# Problems in Binder Design: An Antibody Fv against a DUF507 Family Protein

Target, a bacterial DUF507 family protein (its residues carry no prefix below): MDSIKDIVLDIFRRYAYGAPEDIIDRIERTAGLELDAVTPENAEPFLEAVRVELSAVMEGWKATFVTGVLRQLINKRINV

Starting antibody Fv (heavy chain H:, light chain L:, each numbered sequentially from 1): VH: EVQLQQSGAELVRAGSSVKMSCKASGYTFTDYAMNWVKQRPGQGLEWIGYIDPEKGDTKYNEKFKGKTTLTVDKSSSTAYMQLRSLTSEDSAVYFCARGLDIENPQLLAYWGQGTTLTVSS VL: DISMTQGTSSLSARLGDRVTISCRASQDVEGFLNWYQQKPDGTVSLLIYYTRLLNSGVPSRFSGSGSGTDYSLTISTLEQEDIATYFCQQVSEETTTFGGGTKLEIK

This is the structural model for those sequences.
Amino acid sequence: MDSIKDIVLDIFRRYAYGAPEDIIDRIERTAGLELDAVTPENAEPFLEAVRVELSAVMEGWKATFVTGVLRQLINKRINV
Amino acid sequence: EVQLQQSGAELVRAGSSVKMSCKASGYTFTDYAMNWVKQRPGQGLEWIGYIDPEKGDTKYNEKFKGKTTLTVDKSSSTAYMQLRSLTSEDSAVYFCARGLDIENPQLLAYWGQGTTLTVSS
Amino acid sequence: DISMTQGTSSLSARLGDRVTISCRASQDVEGFLNWYQQKPDGTVSLLIYYTRLLNSGVPSRFSGSGSGTDYSLTISTLEQEDIATYFCQQVSEETTTFGGGTKLEIK
């Protein structure tokens, strides 16, 4: 239902002007994997790439908070 | 299973100090911040501060600086809160609470049962 | 500091009612808003974080919504076990603050 991609898009729509899809493309290129392929085992490059993009549009501690929320959602998917 | 077991109720005289404890189990104690929250009877919640158990670093609500000292004992996985110069306004239930994760130290996912402090004249 | 206002301190509703609890921040908290439940025995638990995400084990009848300064917690179908006091919390700045609470009773 709610995918990690949808949550990431919602976040960047709130803070980024213009093209959240371009931000998604940069995250996937930087992390070296597609959002649909993220698991707890390969999450760190993805979460770091997200944190970098968030830091361009919010204070660092807020970027860390959002990154933590995404980590919780990734971990929940493995338990389902 | 994450559990936070707090010390028992305290009855103390105004002007004295008290130190209460919060013993953690079910997780790696040094990986997560420990928060403290005050609740006066029939009132809301006030965040006091948190401590990083690995480094001993603290963050305090400005209102509680000078009143409160947060410490930990890593070897016993126990967090402590000391309150000094007690007045009747310090009578409350005090909770310890662990953050959901390292990134969200103030997102309080796990709570102790609370310690009731009564300050008498 | 950001002050959090829950305009209703006590609310009565019938079993099965849809209940909405409101929370207003003194400034935009950008969705950094959580909800807690305190049972009559004093037990506190996290219900909802980041405006609308349900914590593990929380029944789906709970939902959160809002943006900017105005947020809501909704119980779609009130059950006996939902008798509690509900607190909002902002984590939009380093000093986190809570609302004054809304005590929910069944009548």
């Amino acid at each position: 239902m709610d995918s990690i991609k949808d949550i990431v898009l919602d976040i960047f729509r709130r803070y980024a002007y213009g093209a959240p899809e371009d931000i998604i493309d940069r995250i996937e290129r930087t992390a070296g994997l597609e959002l649909d392929a993220v698991t707890p085992e390969n999450a760190e490059p993805f979460l770091e790439a997200v944190r970098v993009e968030l830091s361009a549009v919010m204070e660092g501690w807020k970027a860390t908070f959002v990154t933590g929320v995404l980590r919780q959602l990734i971990n929940k998917r493995i338990n389902v | 299973e994450v559990q936070l077991q707090q010390s028992g109720a305290e009855l103390v005289r105004a002007g004295s100090s008290v130190k209460m404890s919060c013993k953690a189990s079910g997780y790696t104690f040094t990986d997560y911040a420990m928060n403290w929250v005050k609740q006066r009877p029939g009132q809301g919640l006030e965040w006091i501060g948190y401590i990083d158990p690995e480094k001993g670093d603290t963050k305090y609500n400005e209102k509680f600086k000078g009143k409160t000292t947060l410490t930990v004992d890593k070897s016993s996985s126990t967090a402590y809160m000391q309150l000094r110069s007690l007045t009747s306004e310090d009578s409350a239930v005090y909770f310890c609470a662990r953050g959901l994760d390292i990134e969200n130290p103030q997102l309080l996912a796990y709570w102790g049962q609370g310690t009731t402090l009564t300050v008498s004249s | 500091d950001i002050s959090m206002t829950q305009g209703t301190s006590s609310l009565s509703a019938r079993l099965g009612d849809r209940v909405t609890i409101s929370c207003r921040a003194s400034q935009d908290v950008e969705g950094f808003l959580n909800w807690y439940q305190q049972k009559p025995d004093g037990t506190v638990s996290l219900l909802i974080y980041y405006t609308r995400l349900l914590n593990s084990g929380v029944p789906s009848r709970f939902s959160g919504s809002g943006s900017g300064t105005d947020y809501s917690l909704t119980i779609s179908t009130l059950e006996q076990e939902d008798i509690a006091t509900y607190f909002c919390q902002q984590v939009s700045e380093e000093t986190t603050t809570f609302g004054g609470g809304t005590k929910l009773e069944i009548k």

Every structure and every binding outcome here is computed from modelled complexes, not measured.

## H: aspartate 101 to glutamine, L: glutamate 30 to arginine, L: tyrosine 49 to phenylalanine

**Problem.** The starting design is the first incumbent. H:Asp101 lies in CDR-H3, L:Glu30 in CDR-L1 and L:Tyr49 in the light-chain framework. What happens when all three change together?

**Solution.** The mutant is predicted to bind much more tightly and becomes the incumbent. H:Asp101 has a hydrogen bond to the target's Gln72; H:Gln101 keeps it and also touches Gly68 and Arg71. L:Glu30 gives up a salt bridge with Lys62, while L:Arg30 hydrogen-bonds to the backbone of Arg14 and still touches Tyr15. L:Phe49 keeps Val69 and adds Gln72. One likely factor is that neutral glutamine reaches further than aspartate, but the three changes cannot be separated here.

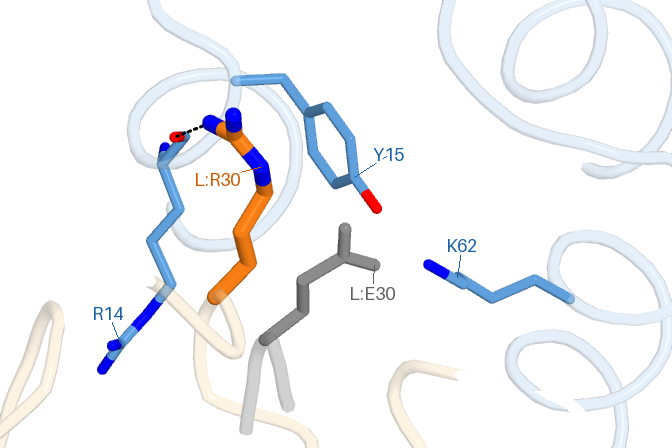
Close-up of L: glutamate 30 to arginine, with the old side chain gray, the new one orange, and the target's Arg14, Tyr15 and Lys62 blue. Dashes in these pictures mark polar contacts in a single prediction; the discussion ignores those that don't recur across predictions.

## H: asparagine 104 to aspartate

**Problem.** H:Asn104, in CDR-H3, hydrogen-bonds through its side chain to the backbone of the target's Phe65 and rests against Phe65 and Gly68. Can a near-identical but negatively charged side chain replace it?

**Solution.** The change is predicted to be strongly deleterious, and the incumbent stays. The model gives no dependable placement for H:Asp104, so its new contacts cannot be read. The shape hardly differs, so the added charge, set against an uncharged patch, is the probable culprit.

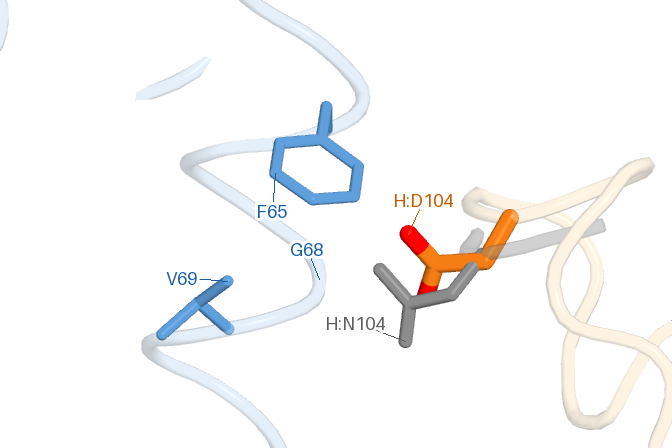
Close-up of H: asparagine 104 to aspartate, with the target's Phe65, Gly68 and Val69.

## H: glutamine 101 to aspartate, H: asparagine 104 to serine, L: arginine 30 to glutamate

**Problem.** Two of these changes restore starting residues, at H:101 and L:30; the third shortens H:Asn104. How does the trio compare with the incumbent?

**Solution.** It is predicted to weaken binding greatly, so the incumbent stays. H:Asp101 keeps Gly68 and the hydrogen bond to Gln72 but loses touch with Arg71. H:Ser104 still hydrogen-bonds to the Phe65 backbone, yet no longer reaches Gly68. L:Glu30 regains its salt bridge with Lys62 and loses Arg14. Shorter heavy-chain side chains plausibly cover less of the target, though no single change can be blamed.

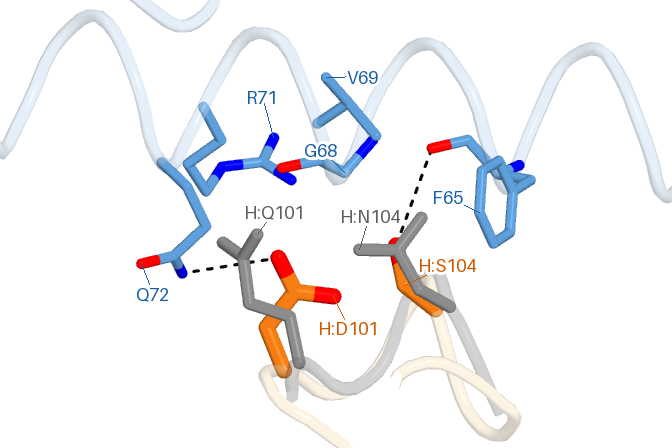
Close-up of H: glutamine 101 to aspartate and H: asparagine 104 to serine, with the target's Phe65, Gly68, Val69, Arg71 and Gln72.

## L: phenylalanine 32 to tryptophan, L: phenylalanine 49 to tryptophan, L: serine 56 to histidine

**Problem.** L:Phe32, in CDR-L1, lies against the target's Lys62, Phe65 and Val66. L:Phe49 covers Val69 and Gln72, and L:Ser56, in CDR-L2, is only marginally near Lys76. Do larger rings help?

**Solution.** This mutant is predicted to bind much more weakly and is dropped. On paper the tryptophans gain: L:Trp32 reaches Ile11, Tyr15 and Val69, and L:Trp49 adds Leu73. But L:Arg52 and L:Leu53 lose contact with Asp2, and L:Gly66 loses a backbone hydrogen bond to Arg14. Extra bulk may disturb these neighbours; the contacts alone do not account for so large a drop.

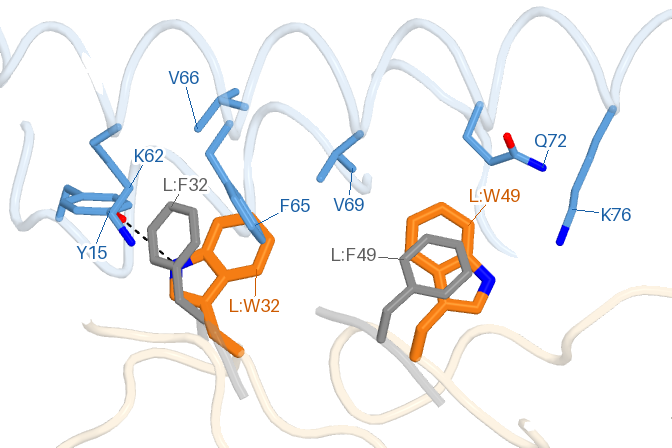
Close-up of L: phenylalanine 32 to tryptophan and L: phenylalanine 49 to tryptophan, with the target's Tyr15, Lys62, Phe65, Val66, Val69, Gln72 and Lys76.

## L: arginine 30 to glutamate

**Problem.** What does glutamate do at L:30 when it is the only change to the incumbent?

**Solution.** It is predicted to weaken binding, and L:Arg30 stays. L:Glu30 forms a salt bridge with Lys62 and keeps Tyr15, but the hydrogen bond to the Arg14 backbone goes. So do L:Tyr50's hydrogen bond to Asp10 and L:Gly66's to Arg14. In this setting the new salt bridge apparently does not repay those losses. The drop is smaller than for the trio containing this same change, which suggests that the heavy-chain changes there did harm too.

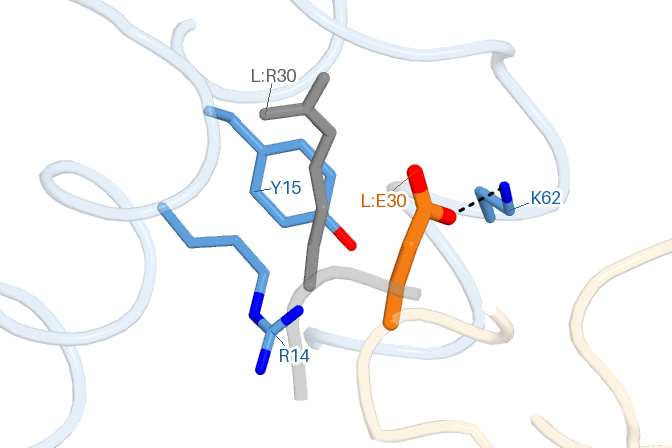
Close-up of L: arginine 30 to glutamate, with the target's Arg14, Tyr15 and Lys62.

## L: glycine 31 to alanine

**Problem.** L:Gly31, in CDR-L1, comes only marginally near the target's Arg14. Does one extra methyl group help?

**Solution.** The change is predicted to be deleterious, and glycine is retained. L:Ala31 does make firmer contact with Arg14, but L:Gly66 loses its backbone hydrogen bond to that same residue. Even a methyl group may be too much bulk at this spot.

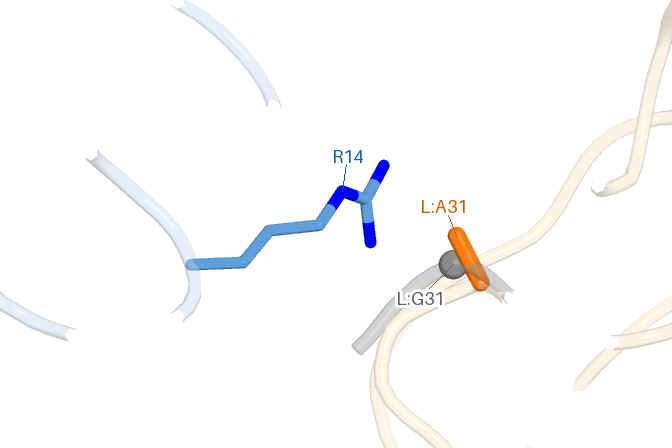
Close-up of L: glycine 31 to alanine, with the target's Arg14.

## H: asparagine 104 to tyrosine

**Problem.** H:Asn104 faces the ring of Phe65. Would an aromatic side chain suit it better?

**Solution.** The mutant is predicted to bind much more weakly, so the incumbent holds. H:Tyr104 touches Phe65 and Val69, but the hydrogen bond to the Phe65 backbone and the contact with Gly68 are gone. H:Gln101 also loses its packing against Gln72. The larger ring probably cannot fit where the compact amide did.

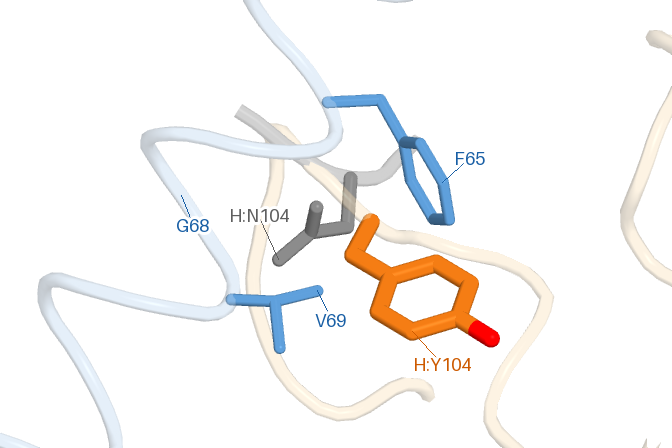
Close-up of H: asparagine 104 to tyrosine, with the target's Phe65, Gly68 and Val69.

## L: glutamate 94 to phenylalanine

**Problem.** L:Glu94, in CDR-L3, lies against the target's Trp61. What follows from replacing its charge with an aromatic ring?

**Solution.** Binding is predicted to strengthen, and L:Phe94 joins the incumbent. The neighbour is still Trp61, so the kind of contact matters more than the number: an aromatic ring likely suits tryptophan better than a carboxylate does. H:Gln101 also gains a hydrogen bond to the Gly68 backbone.

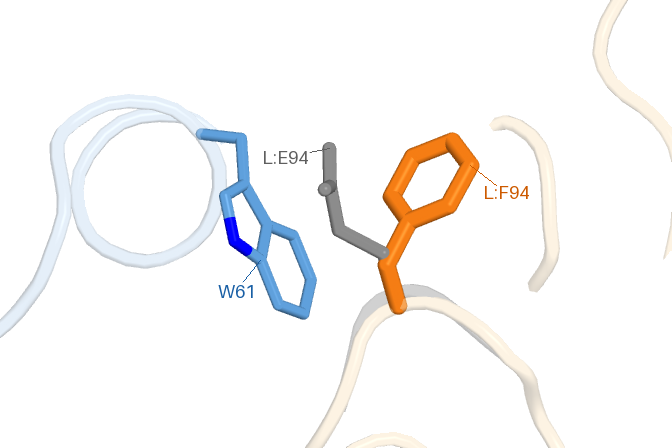
Close-up of L: glutamate 94 to phenylalanine, with the target's Trp61.

## L: phenylalanine 32 to leucine, L: threonine 51 to aspartate, L: leucine 54 to tyrosine

**Problem.** L:Phe32 covers Lys62, Phe65 and Val66. In CDR-L2, L:Thr51 is just within reach of Arg14, and L:Leu54 hydrogen-bonds to Lys76 through its backbone. Can all three change?

**Solution.** They are predicted to be strongly deleterious together, and none is kept. The modelled placement is too uncertain to give new contacts. Leucine lacks the flat ring that phenylalanine offers to Phe65, which may contribute, but the blame cannot be divided.

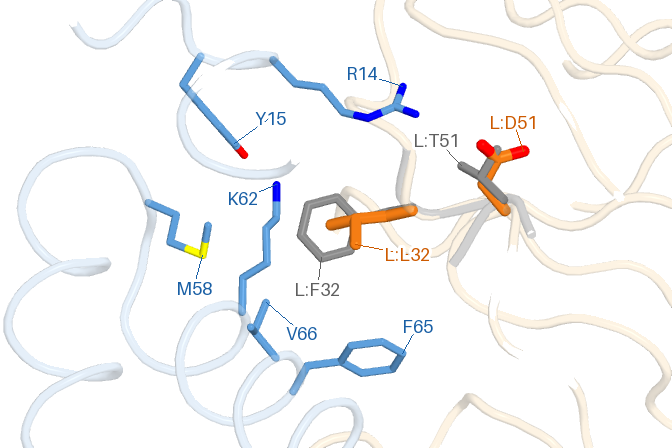
Close-up of L: phenylalanine 32 to leucine and L: threonine 51 to aspartate, with the mutant laid onto the earlier design's pose and the target's Arg14, Tyr15, Met58, Lys62, Phe65 and Val66.

## L: arginine 30 to lysine, L: phenylalanine 32 to methionine, L: phenylalanine 94 to histidine

**Problem.** L:Arg30 holds the Arg14 backbone, L:Phe32 covers Phe65, and L:Phe94 meets Trp61. Do these milder substitutes serve?

**Solution.** The mutant is predicted to bind far more weakly, and the incumbent is unchanged. Again no reliable pose emerges. Methionine removes an aromatic ring beside Phe65, a plausible cost, though the trio hides each change's share.

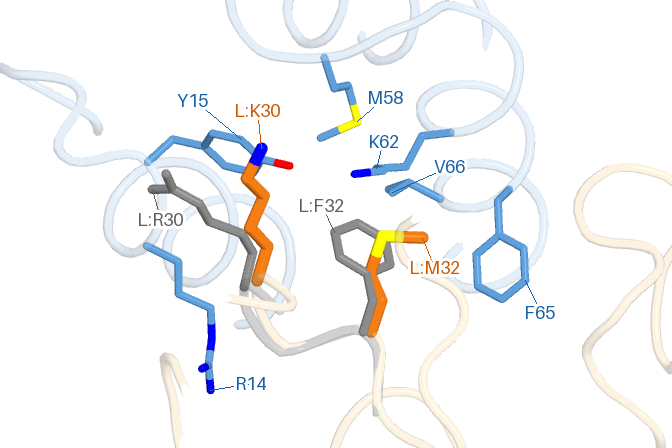
Close-up of L: phenylalanine 32 to methionine and L: arginine 30 to lysine, with the mutant laid onto the earlier design's pose and the target's Arg14, Tyr15, Met58, Lys62, Phe65 and Val66.

## H: leucine 100 to threonine, L: arginine 30 to threonine, L: serine 92 to tryptophan

**Problem.** H:Leu100, in CDR-H3, touches Gln72. L:Ser92, in CDR-L3, hydrogen-bonds to Lys62 through its backbone. What do these two changes do alongside a shorter residue at L:30?

**Solution.** Binding is predicted to weaken greatly, and the incumbent stays. H:Thr100 still touches Gln72, and L:Trp92 keeps the backbone hydrogen bond while adding Tyr15 and Lys62. However, H:Gln101 loses Gln72 entirely, and L:Tyr50 loses its hydrogen bond to Asp10. A bulky tryptophan may displace its surroundings, but the cause remains shared among three changes.

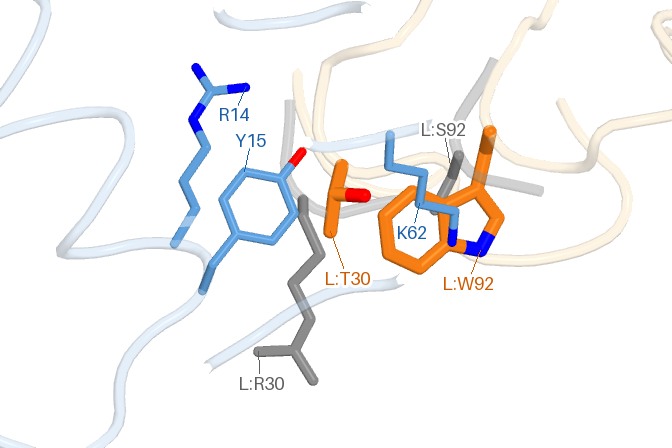
Close-up of L: serine 92 to tryptophan and L: arginine 30 to threonine, with the target's Arg14, Tyr15 and Lys62.

## H: glutamate 103 to tryptophan

**Problem.** H:Glu103, in CDR-H3, forms a salt bridge with the target's Arg71 and rests on Thr64 and Gly68. Can a large aromatic residue take over?

**Solution.** The change is predicted to be strongly deleterious and is rejected. No trustworthy pose results, so only the old contacts can be interpreted. Tryptophan has no negative charge to pair with Arg71, which is the likeliest reason.

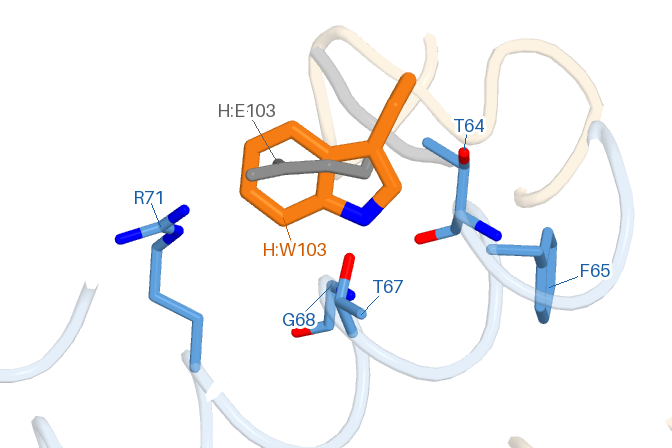
Close-up of H: glutamate 103 to tryptophan, with the mutant laid onto the earlier design's pose and the target's Thr64, Phe65, Thr67, Gly68 and Arg71.

## H: glutamate 103 to leucine, L: tyrosine 50 to aspartate, L: glutamate 93 to threonine

**Problem.** L:Tyr50, in CDR-L2, covers Ile7 and Ile11 and hydrogen-bonds to Asp10. L:Glu93, in CDR-L3, is only loosely near Trp61. How does the mutant fare with these two and H:Glu103 altered?

**Solution.** It is predicted to bind much more weakly, leaving the incumbent in place. The pose is unreliable once more. Leucine cannot pair with Arg71, and an aspartate at L:50 would bring negative charge towards Asp10; either could hurt, and the mutant does not say which does.

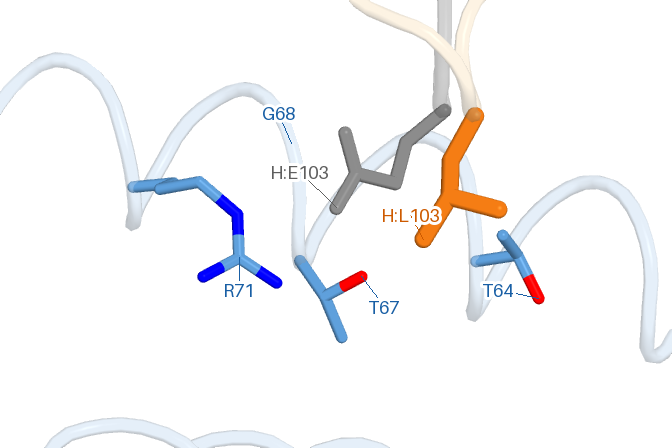
Close-up of H: glutamate 103 to leucine, with the mutant laid onto the earlier design's pose and the target's Thr64, Thr67, Gly68 and Arg71.

## L: arginine 30 to glutamate, with L:Phe94 present

**Problem.** The incumbent now carries L:Phe94. Does glutamate alone at L:30 fare differently in this setting?

**Solution.** No: it is again predicted to weaken binding, and arginine stays. L:Glu30 gains the salt bridge with Lys62 but loses the Arg14 backbone. L:Tyr50 loses Ile7 and Asp10, and L:Arg52 loses its salt bridge with Asp10. As before, one new ion pair seems not to cover the losses around it.

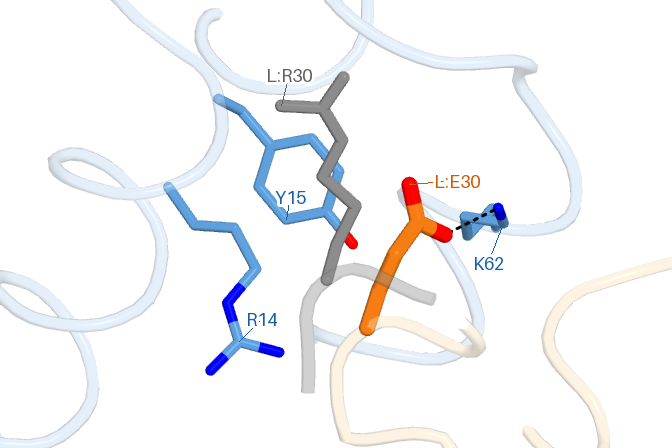
Close-up of L: arginine 30 to glutamate, with the target's Arg14, Tyr15 and Lys62.

## H: proline 105 to leucine, L: arginine 30 to glutamate, L: phenylalanine 49 to isoleucine

**Problem.** H:Pro105, in CDR-H3, has no lasting contact with the target. What happens when it changes together with L:30 and L:49?

**Solution.** The mutant is predicted to bind more tightly and becomes the incumbent. L:Glu30 now combines the Lys62 salt bridge with hydrogen bonds to Tyr15 and, through its backbone, Arg14. L:Ile49 trades Gln72 for Ile78, while L:Tyr50 gains Val66 and Val69. H:Leu105 still has no steady contact, and H:Gln101 loses its hydrogen bonds. Since glutamate alone is unfavourable in this same background, the gain must depend on the other changes; greasy isoleucine beside Ile78 is a reasonable candidate, not a proven one.

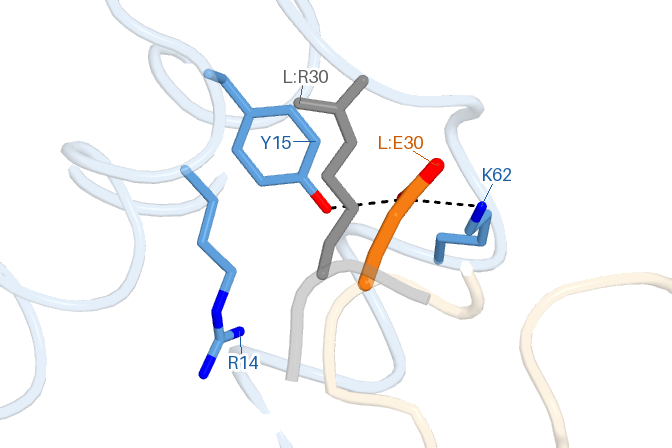
Close-up of L: arginine 30 to glutamate, with the target's Arg14, Tyr15 and Lys62.

## L: glutamate 30 to lysine, L: tyrosine 50 to phenylalanine, L: serine 92 to lysine

**Problem.** L:Glu30 pairs with Lys62, L:Tyr50 hydrogen-bonds to Arg14, and L:Ser92 holds Lys62 through its backbone. Can all three be replaced?

**Solution.** The trio is predicted to be strongly deleterious, and the incumbent survives. No dependable pose is available. Phenylalanine lacks the hydroxyl that tyrosine uses for hydrogen bonding, and lysine cannot form glutamate's salt bridge; both losses may matter, in unknown proportion.

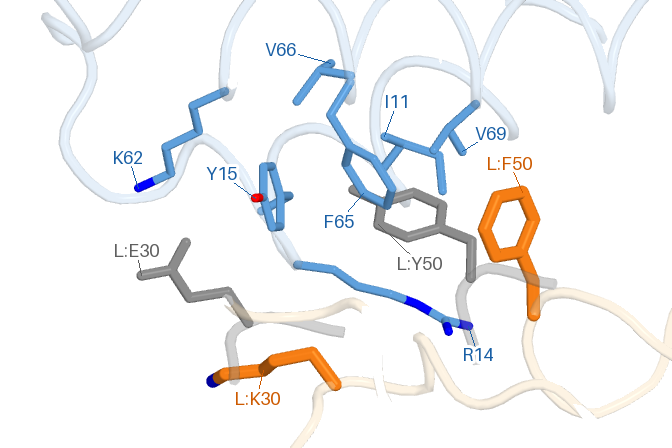
Close-up of L: tyrosine 50 to phenylalanine and L: glutamate 30 to lysine, with the target's Ile11, Arg14, Tyr15, Lys62, Phe65, Val66 and Val69.

## L: leucine 54 to aspartate

**Problem.** In the incumbent, L:Leu54 shares a backbone-to-backbone hydrogen bond with the target's Asn79. Does the side chain matter there?

**Solution.** Apparently so: the mutant is predicted to bind much more weakly, and leucine stays. The bond to Asn79 disappears, leaving L:Asp54 marginally near Lys76. L:Glu30 loses its hydrogen bond to Tyr15, L:Tyr50 its bond to Arg14, and L:Ile49 its contact with Ile78. H:Leu100 and H:Gln101 regain contacts, evidently without compensating. Swapping a greasy side chain for a charged one probably unsettles this edge.

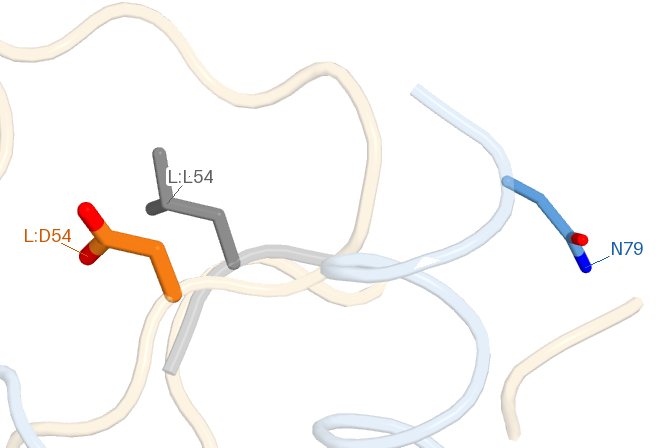
Close-up of L: leucine 54 to aspartate, with the target's Asn79.

## The best design

The incumbent with L:Glu30, L:Ile49, L:Phe94, H:Gln101 and H:Leu105 is the overall best, predicted to bind much more tightly than the start: VH: EVQLQQSGAELVRAGSSVKMSCKASGYTFTDYAMNWVKQRPGQGLEWIGYIDPEKGDTKYNEKFKGKTTLTVDKSSSTAYMQLRSLTSEDSAVYFCARGLQIENLQLLAYWGQGTTLTVSS VL: DISMTQGTSSLSARLGDRVTISCRASQDVEGFLNWYQQKPDGTVSLLIIYTRLLNSGVPSRFSGSGSGTDYSLTISTLEQEDIATYFCQQVSEFTTTFGGGTKLEIK

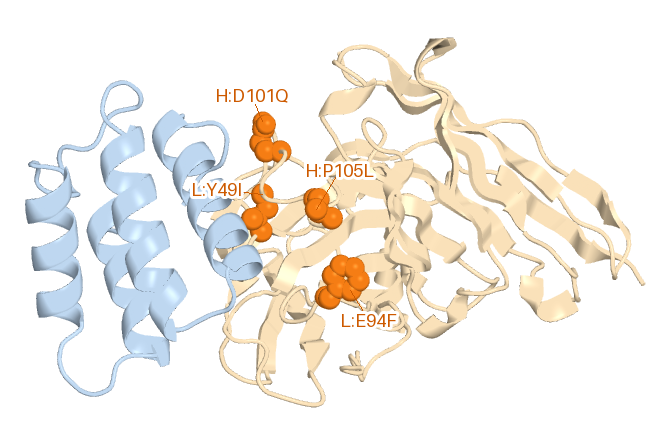
The whole final complex, with the target pale blue, the binder pale orange, and the side chains that differ from the start shown as orange spheres.

## What this target wants from a binder

The predictions favor a heavy chain that keeps H:Glu103, whose negative charge pairs with Arg71, and H:Asn104, a compact, neutral side chain that reaches the Phe65 backbone. Aspartate and tyrosine each fail alone at H:104, as does tryptophan at H:103. Glutamine at H:101 is in the best design, though it was never tested alone.

On the light chain, the predictions favor an aromatic residue at L:94 to meet Trp61, and phenylalanine at L:32 over Phe65. Tryptophan, leucine and methionine at L:32 all fare badly, but always in company. L:Tyr50 offers both a ring and a hydroxyl, and its replacements fail only within trios. L:Arg52, never varied, forms salt bridges with Asp2 and Asp10. Isoleucine at L:49 suits Val69 and Ile78, with its separate benefit unproven.

L:30 depends on context: arginine beats glutamate in two backgrounds, yet the best design carries glutamate. Worth avoiding are added bulk at L:31, charge at L:54 or H:104, and loss of the negative charge at H:103.